# Antibody Fv design against a DUF3764 domain-containing protein from Rhodospirillales

Target sequence: MSLTAIITFEISNTYEEWEPGFYAAQPTARKAGIYDLAHGYDPENPNKCMVVVQAPSVEALQEFFNKNVEAVAASGHIIESTLISFYNV

Starting Fv: VH: EVQLQQSGAELVRPGASVKLSCTASGFTSTNAFAHWVKQRPEQGLEWIGRILLKNGETRYAPKFQDKATITADTSSNTAYLQLSSLTSEDTAVYYCTRQDVDSGKSMAYWGQGTTLTVSS VL: DIQMTQTTSSLSASLGDRVTISCRASQDIWFMLNWYQQKPDGTVKLLIYYTNNLHSGVPSRFSGSGSGTDYSLTISNLEQEDIATYFCQQSKGNTFTFGGGTKLEIK

Binder residues are labelled HC (heavy chain) or LC (light chain), and unlabelled residues belong to the target. Numbering is sequential along each chain. All structures and effects on binding described here came from computational prediction, not from laboratory measurement.

The site spanned helix, strand and loop. At the start, LC Trp30 lay between the helical surface around Gln62 and Phe65 and the strand bearing Ile84 and Phe86, while LC Tyr49 and LC Tyr50 met the stretch from Asn66 to Glu70. The HC reached the loop residues Ser12 and Ile78, and both chains converged on Glu80. Each step was made on the best design so far, the incumbent, and compared with it.

## The Phe86 patch and the Ser12 loop

Step 1. Following HC S29F/S106V with LC W30F, the target was predicted to be bound far worse than by the incumbent. HC position 29 had no steady contact before or after, and HC Val106 only grazed Glu80. The smaller ring at LC position 30 kept Gln62 and Phe86 and reached Val58, but left Leu61, Phe65 and Ile84. LC Tyr50 also lost its hydrogen bond to Glu80. This step alone could not assign blame.

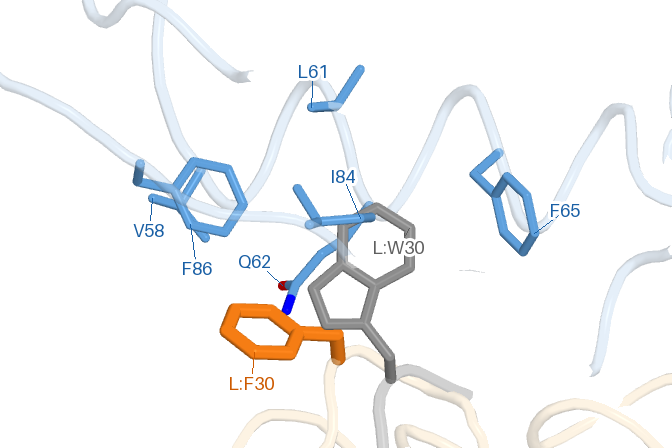
LC W30F beside Val58, Leu61, Gln62, Phe65, Ile84 and Phe86, with the old side chain gray, the new one orange and target residues blue. Here and below, any dashes link polar atoms that lie close in one sampled model; the description keeps to bonds found in a majority of the models.

Step 2. The prediction for HC N31Y was a much poorer binder. The asparagine had hydrogen-bonded to Ser12; the tyrosine bonded to that residue's backbone and lay against Ser12 and Ile78. HC Lys54 lost its own bond to Ser12, and Glu80 exchanged hydrogen bonds with HC Gln99 and LC Tyr50 for contacts with HC Phe33, HC His35 and HC Arg50. The bulky ring may have shifted the interface unfavorably.

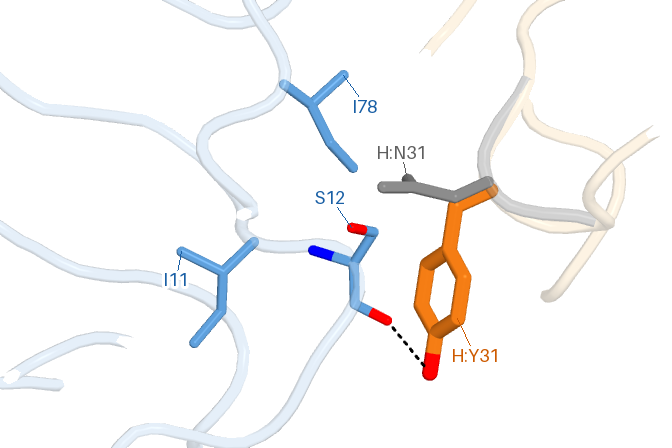
HC N31Y near Ile11, Ser12 and Ile78, with the old binder laid onto the new pose.

Step 3. Predicted binding after LC W30F alone was stronger, and this design became the incumbent. Phenylalanine retained only Gln62 and Phe86 from the tryptophan's broad footprint. Elsewhere, HC Arg59 gained a salt bridge to Glu10 and LC Gly93 a backbone hydrogen bond to Glu80, so the smaller ring perhaps let the Fv seat better. The result also implicated one or both HC replacements in the loss at step 1.

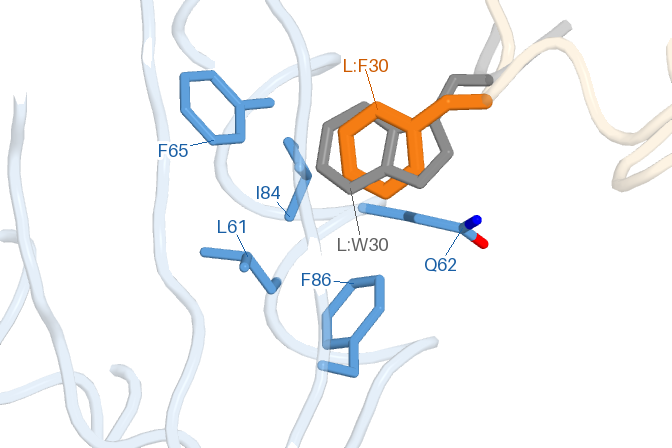
LC W30F with Leu61, Gln62, Phe65, Ile84 and Phe86.

Step 4. Carrying HC K54R, the Fv was expected to be a far weaker binder than the incumbent. Arginine preserved both the positive charge and the hydrogen bond to the Ser12 backbone, so the local contacts did not explain the drop. The visible losses were at Glu80, which no longer packed with LC Ser91 or bonded to LC Gly93.

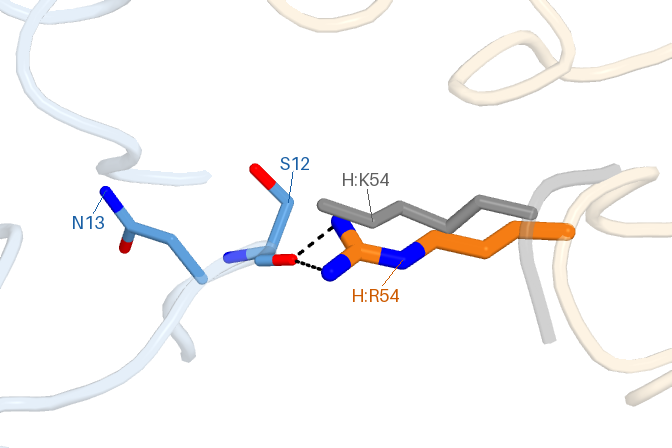
HC K54R beside Ser12 and Asn13.

## The helical face and Glu80

Step 5. Following HC N31S/D102F with LC F30V, the target was predicted to be held much less well. HC Asn31 had bonded to Ser12, HC Asp102 had skimmed Glu70, Ala73 and Ala74, and LC Phe30 had rested on Gln62 and Phe86. The variant could not be placed reliably, leaving its contacts unknown. Valine may have been too short to stand in for the ring, but it was not tested alone.

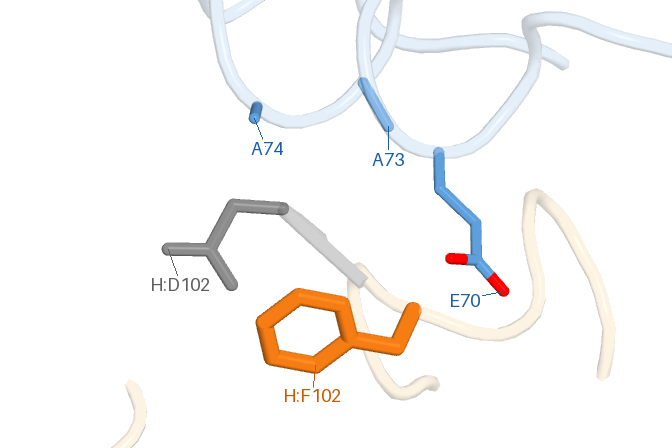
HC D102F near Glu70, Ala73 and Ala74, with the variant laid onto the earlier design's pose.

Step 6. LC F96Y was computed to be a roughly neutral change and was not kept. Either ring packed against Glu80, and the added hydroxyl found no new partner on the target.

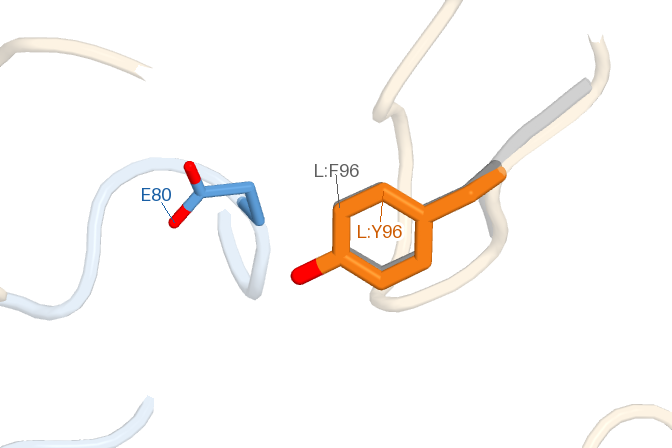
LC F96Y next to Glu80.

Step 7. Modelled binding after HC L52M with LC Y49N/N52D was far weaker, and no dependable pose emerged. HC Leu52 had made no steady contact and LC Asn52 had only brushed Asn66, whereas LC Tyr49 had covered Val69 and hydrogen-bonded to Glu70. Losing that ring, or adding negative charge near a helix bearing Glu70, could each have contributed.

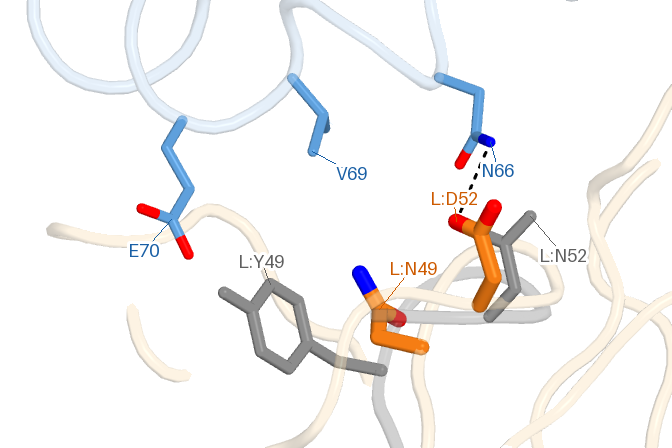
LC Y49N/N52D with Asn66, Val69 and Glu70.

Step 8. Carrying LC G93R/N94G/F96Y, the Fv was predicted to bind more weakly than the incumbent. The backbone bonds from LC positions 93 and 94 to Glu80 survived, LC Arg93 reached Leu83, and LC Tyr96 and LC Ser91 gained hydrogen bonds to Glu80. However, removing the LC Asn94 side chain cost its bond to Glu10 and its packing against Ser81. That loss, or altered loop flexibility from moving the glycine, may have outweighed the gains.

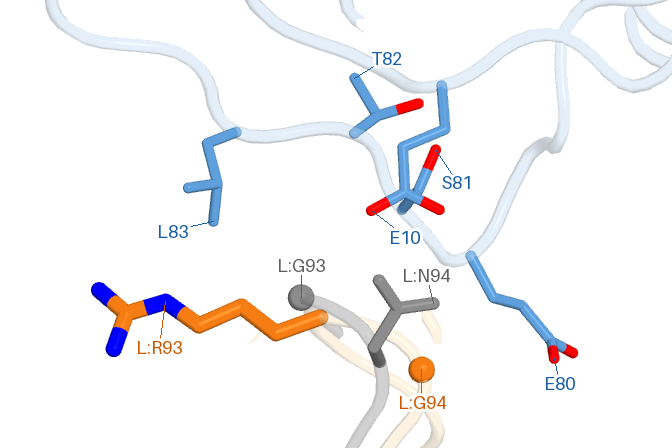
LC G93R/N94G among Glu10, Glu80, Ser81, Thr82 and Leu83.

Step 9. Following HC G104N/S106A with LC Y49I, the target was expected to be bound far worse. HC Gly104 had lain at the edge of Val69, Glu70 and Ala73, and HC Ser106 at the edge of Glu80. The new pose was too uncertain to read. As in step 7, the LC Tyr49 side chain that met Val69 and Glu70 was gone, which suggested, without proving, that it mattered.

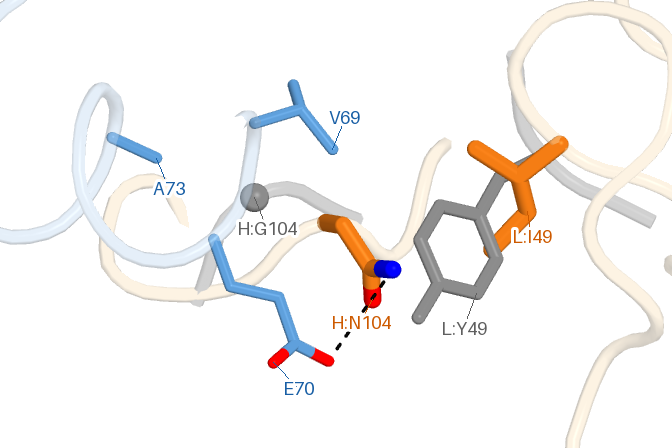
HC G104N and LC Y49I beside Val69, Glu70 and Ala73.

Step 10. For HC S103W/G104Y with LC G93Q, the prediction was a much worse binder, with no trustworthy placement. The small HC residues had lightly touched the helix around Glu70 and Ala73, and LC Gly93 had bonded to the Glu80 backbone. Large aromatics might have crowded the helix, and replacing the glycines might have reshaped either loop.

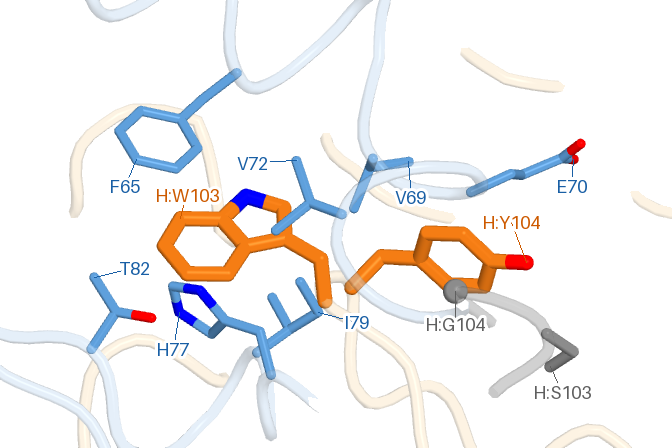
HC S103W/G104Y near Phe65, Val69, Glu70, Val72, His77, Ile79 and Thr82, with the variant laid onto the earlier design's pose.

Step 11. Computed binding after HC S106P was stronger, and the replacement was carried forward. Proline, like serine, made only glancing contact with Glu80, and LC Tyr49 lost its hydrogen bond to Glu70, so the contacts did not account for the gain. Proline restricts the backbone and may have steadied CDR-H3 in a useful shape.

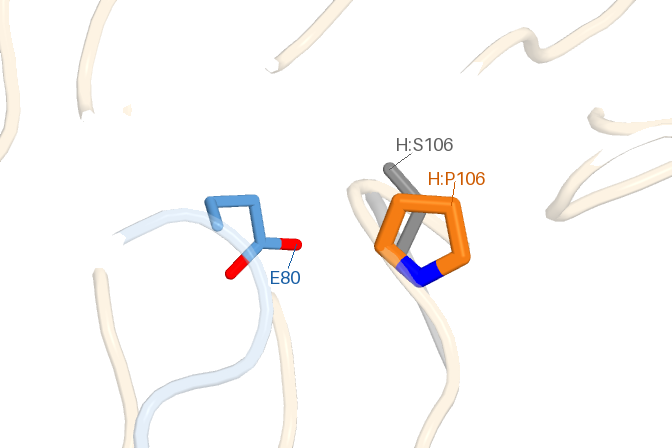
HC S106P next to Glu80.

## The Ile79 to Ile84 segment and its surroundings

Step 12. Carrying LC F31M/M32F/K92Y, the Fv was predicted to be a stronger binder and became the incumbent. LC Met31 added Asn66 to the earlier contact with Gln62. LC Phe32 covered Phe65, Ile79 and Thr82, where methionine had met only Ile79. LC Tyr92 kept the lysine's contact with Leu83, added Thr82 and hydrogen-bonded to the Ile84 backbone. Fuller coverage of this largely nonpolar surface plausibly outweighed a lost bond between LC Asn53 and Asn66, although no single replacement could be credited.

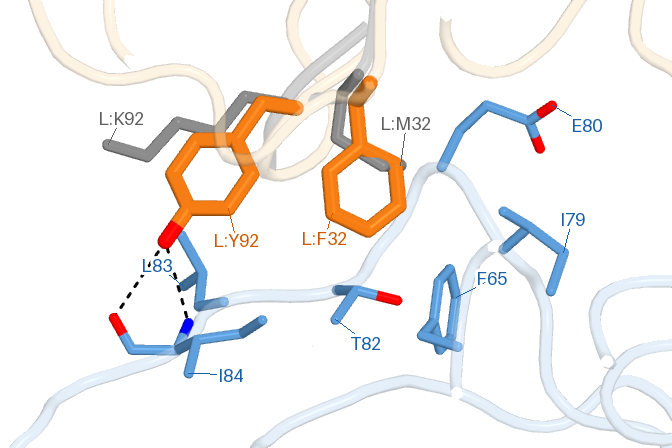
LC M32F/K92Y against Phe65, Ile79, Glu80, Thr82, Leu83 and Ile84.

Step 13. Following HC F33E with LC F30N/G93L, the target was modelled as far less well bound. HC position 33 gave up packing on Ile78 and brought a carboxylate close to Glu80, a likely repulsion. LC position 30 traded its aromatic contact with Phe86 for a hydrogen bond to Gln62. LC Leu93 reached Leu83 but lacked the glycine's backbone bond to Thr82, and LC Tyr50 came away from Val69. Any of these could have hurt.

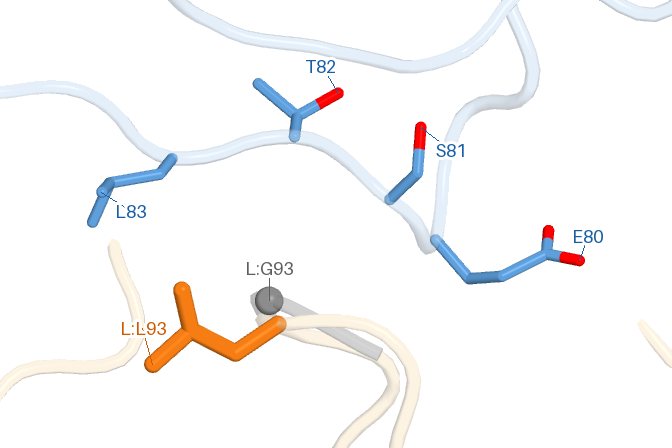
LC G93L with Glu80, Ser81, Thr82 and Leu83.

Step 14. HC N31L was predicted to make little difference, and the incumbent stayed. Leucine could not make the asparagine's hydrogen bond and hardly met Ser12. That bond therefore seemed dispensable, which fitted the idea that tyrosine's bulk had been the trouble in step 2.

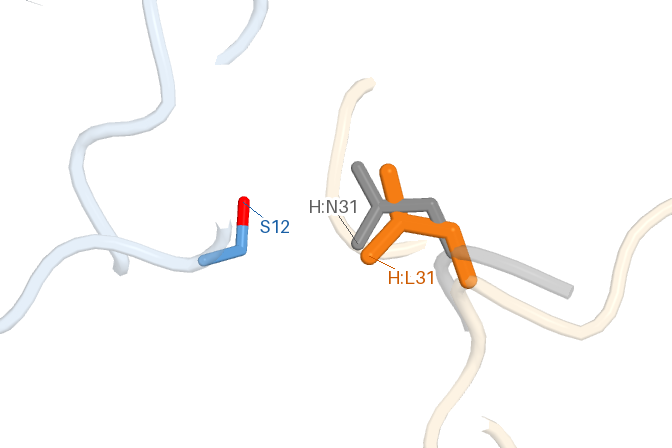
HC N31L beside Ser12.

Step 15. Expected binding after HC P106N with LC N52H/N94T was far weaker, and the complex could not be modelled with confidence. The step removed the favorable proline at the edge of Glu80 along with LC Asn52, which by then hydrogen-bonded to Asn66. It also replaced LC Asn94, which had engaged Glu10, Ser81 and the Glu80 backbone. These effects could not be separated.

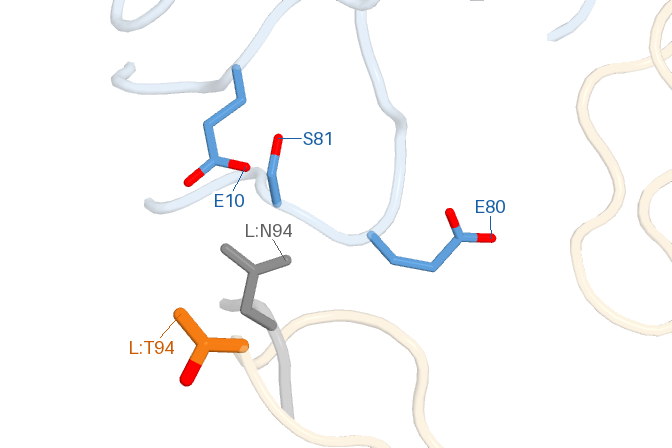
LC N94T near Glu10, Glu80 and Ser81, with the variant laid onto the earlier design's pose.

Step 16. Carrying LC F96W, the Fv was computed to be a much weaker binder than the incumbent. Tryptophan still lay against Glu80, but LC Gly93 lost its backbone bonds to Glu80 and Thr82, and LC Asn94 its bond to Glu10. Since tyrosine had been tolerated in step 6, the wider indole probably pushed CDR-L3 out of position.

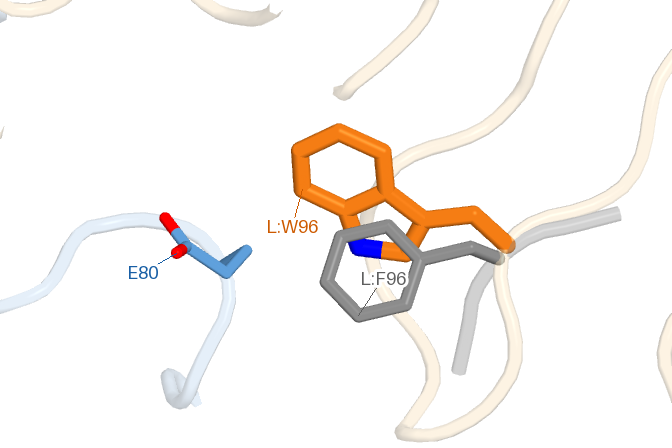
LC F96W next to Glu80.

Step 17. Following LC F32L, the target was predicted to be bound about as well as by the incumbent, which was retained. Leucine only grazed Phe65 and Ile79 and no longer reached Thr82, and LC Asn52 lost its bond to Asn66. The ring's extra packing thus appeared inessential, hinting that LC Met31 or LC Tyr92 had contributed to the gain in step 12.

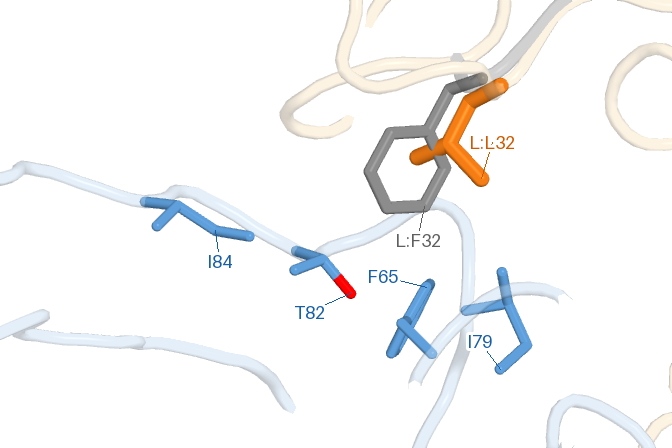
LC F32L among Phe65, Ile79, Thr82 and Ile84.

## The whole interface

The best design came from step 12 and combined HC S106P with LC W30F/F31M/M32F/K92Y. It was predicted to bind far better than the starting Fv, with a confidently modelled interface.

Final Fv: VH: EVQLQQSGAELVRPGASVKLSCTASGFTSTNAFAHWVKQRPEQGLEWIGRILLKNGETRYAPKFQDKATITADTSSNTAYLQLSSLTSEDTAVYYCTRQDVDSGKPMAYWGQGTTLTVSS VL: DIQMTQTTSSLSASLGDRVTISCRASQDIFMFLNWYQQKPDGTVKLLIYYTNNLHSGVPSRFSGSGSGTDYSLTISNLEQEDIATYFCQQSYGNTFTFGGGTKLEIK

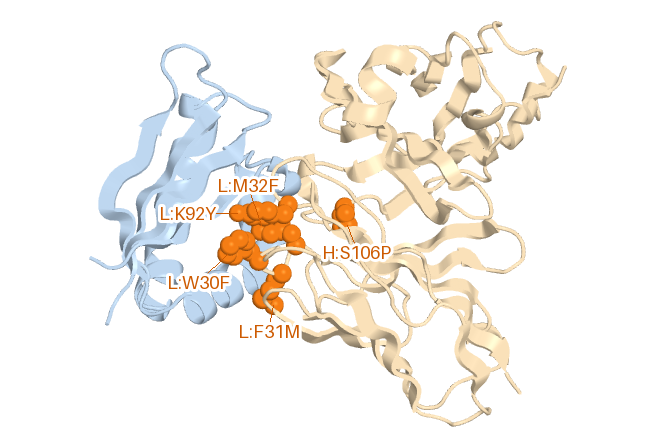
The final complex, with the target pale blue, the binder pale orange and the side chains that differ from the start as orange spheres.

The predictions favored a CDR-L3 paired backbone to backbone with Glu80 and Thr82. That arrangement used glycine at LC 93, asparagine at LC 94 reaching Glu10, and phenylalanine or tyrosine at LC 96. Beside it they favored nonpolar coverage: phenylalanine rather than tryptophan at LC 30 against Phe86, and the combination of methionine at LC 31, phenylalanine or leucine at LC 32 and tyrosine at LC 92. LC Tyr49 and LC Tyr50 covered Val69.

On the other chain, the predictions preferred proline at HC 106 and lysine over arginine at HC 54, while HC 31 accepted asparagine or leucine. HC Phe33 on Ile78, HC Arg59 at Glu10 and HC Gln99 at Glu80 completed the interface.

The replacements most clearly disfavored were enlargements: HC N31Y, HC K54R and LC F96W. On weaker evidence from combined replacements, the predictions also argued against an acid near Glu80, bulky residues at HC 103 and 104, and removal of LC Phe30, LC Tyr49, LC Gly93 or LC Asn94.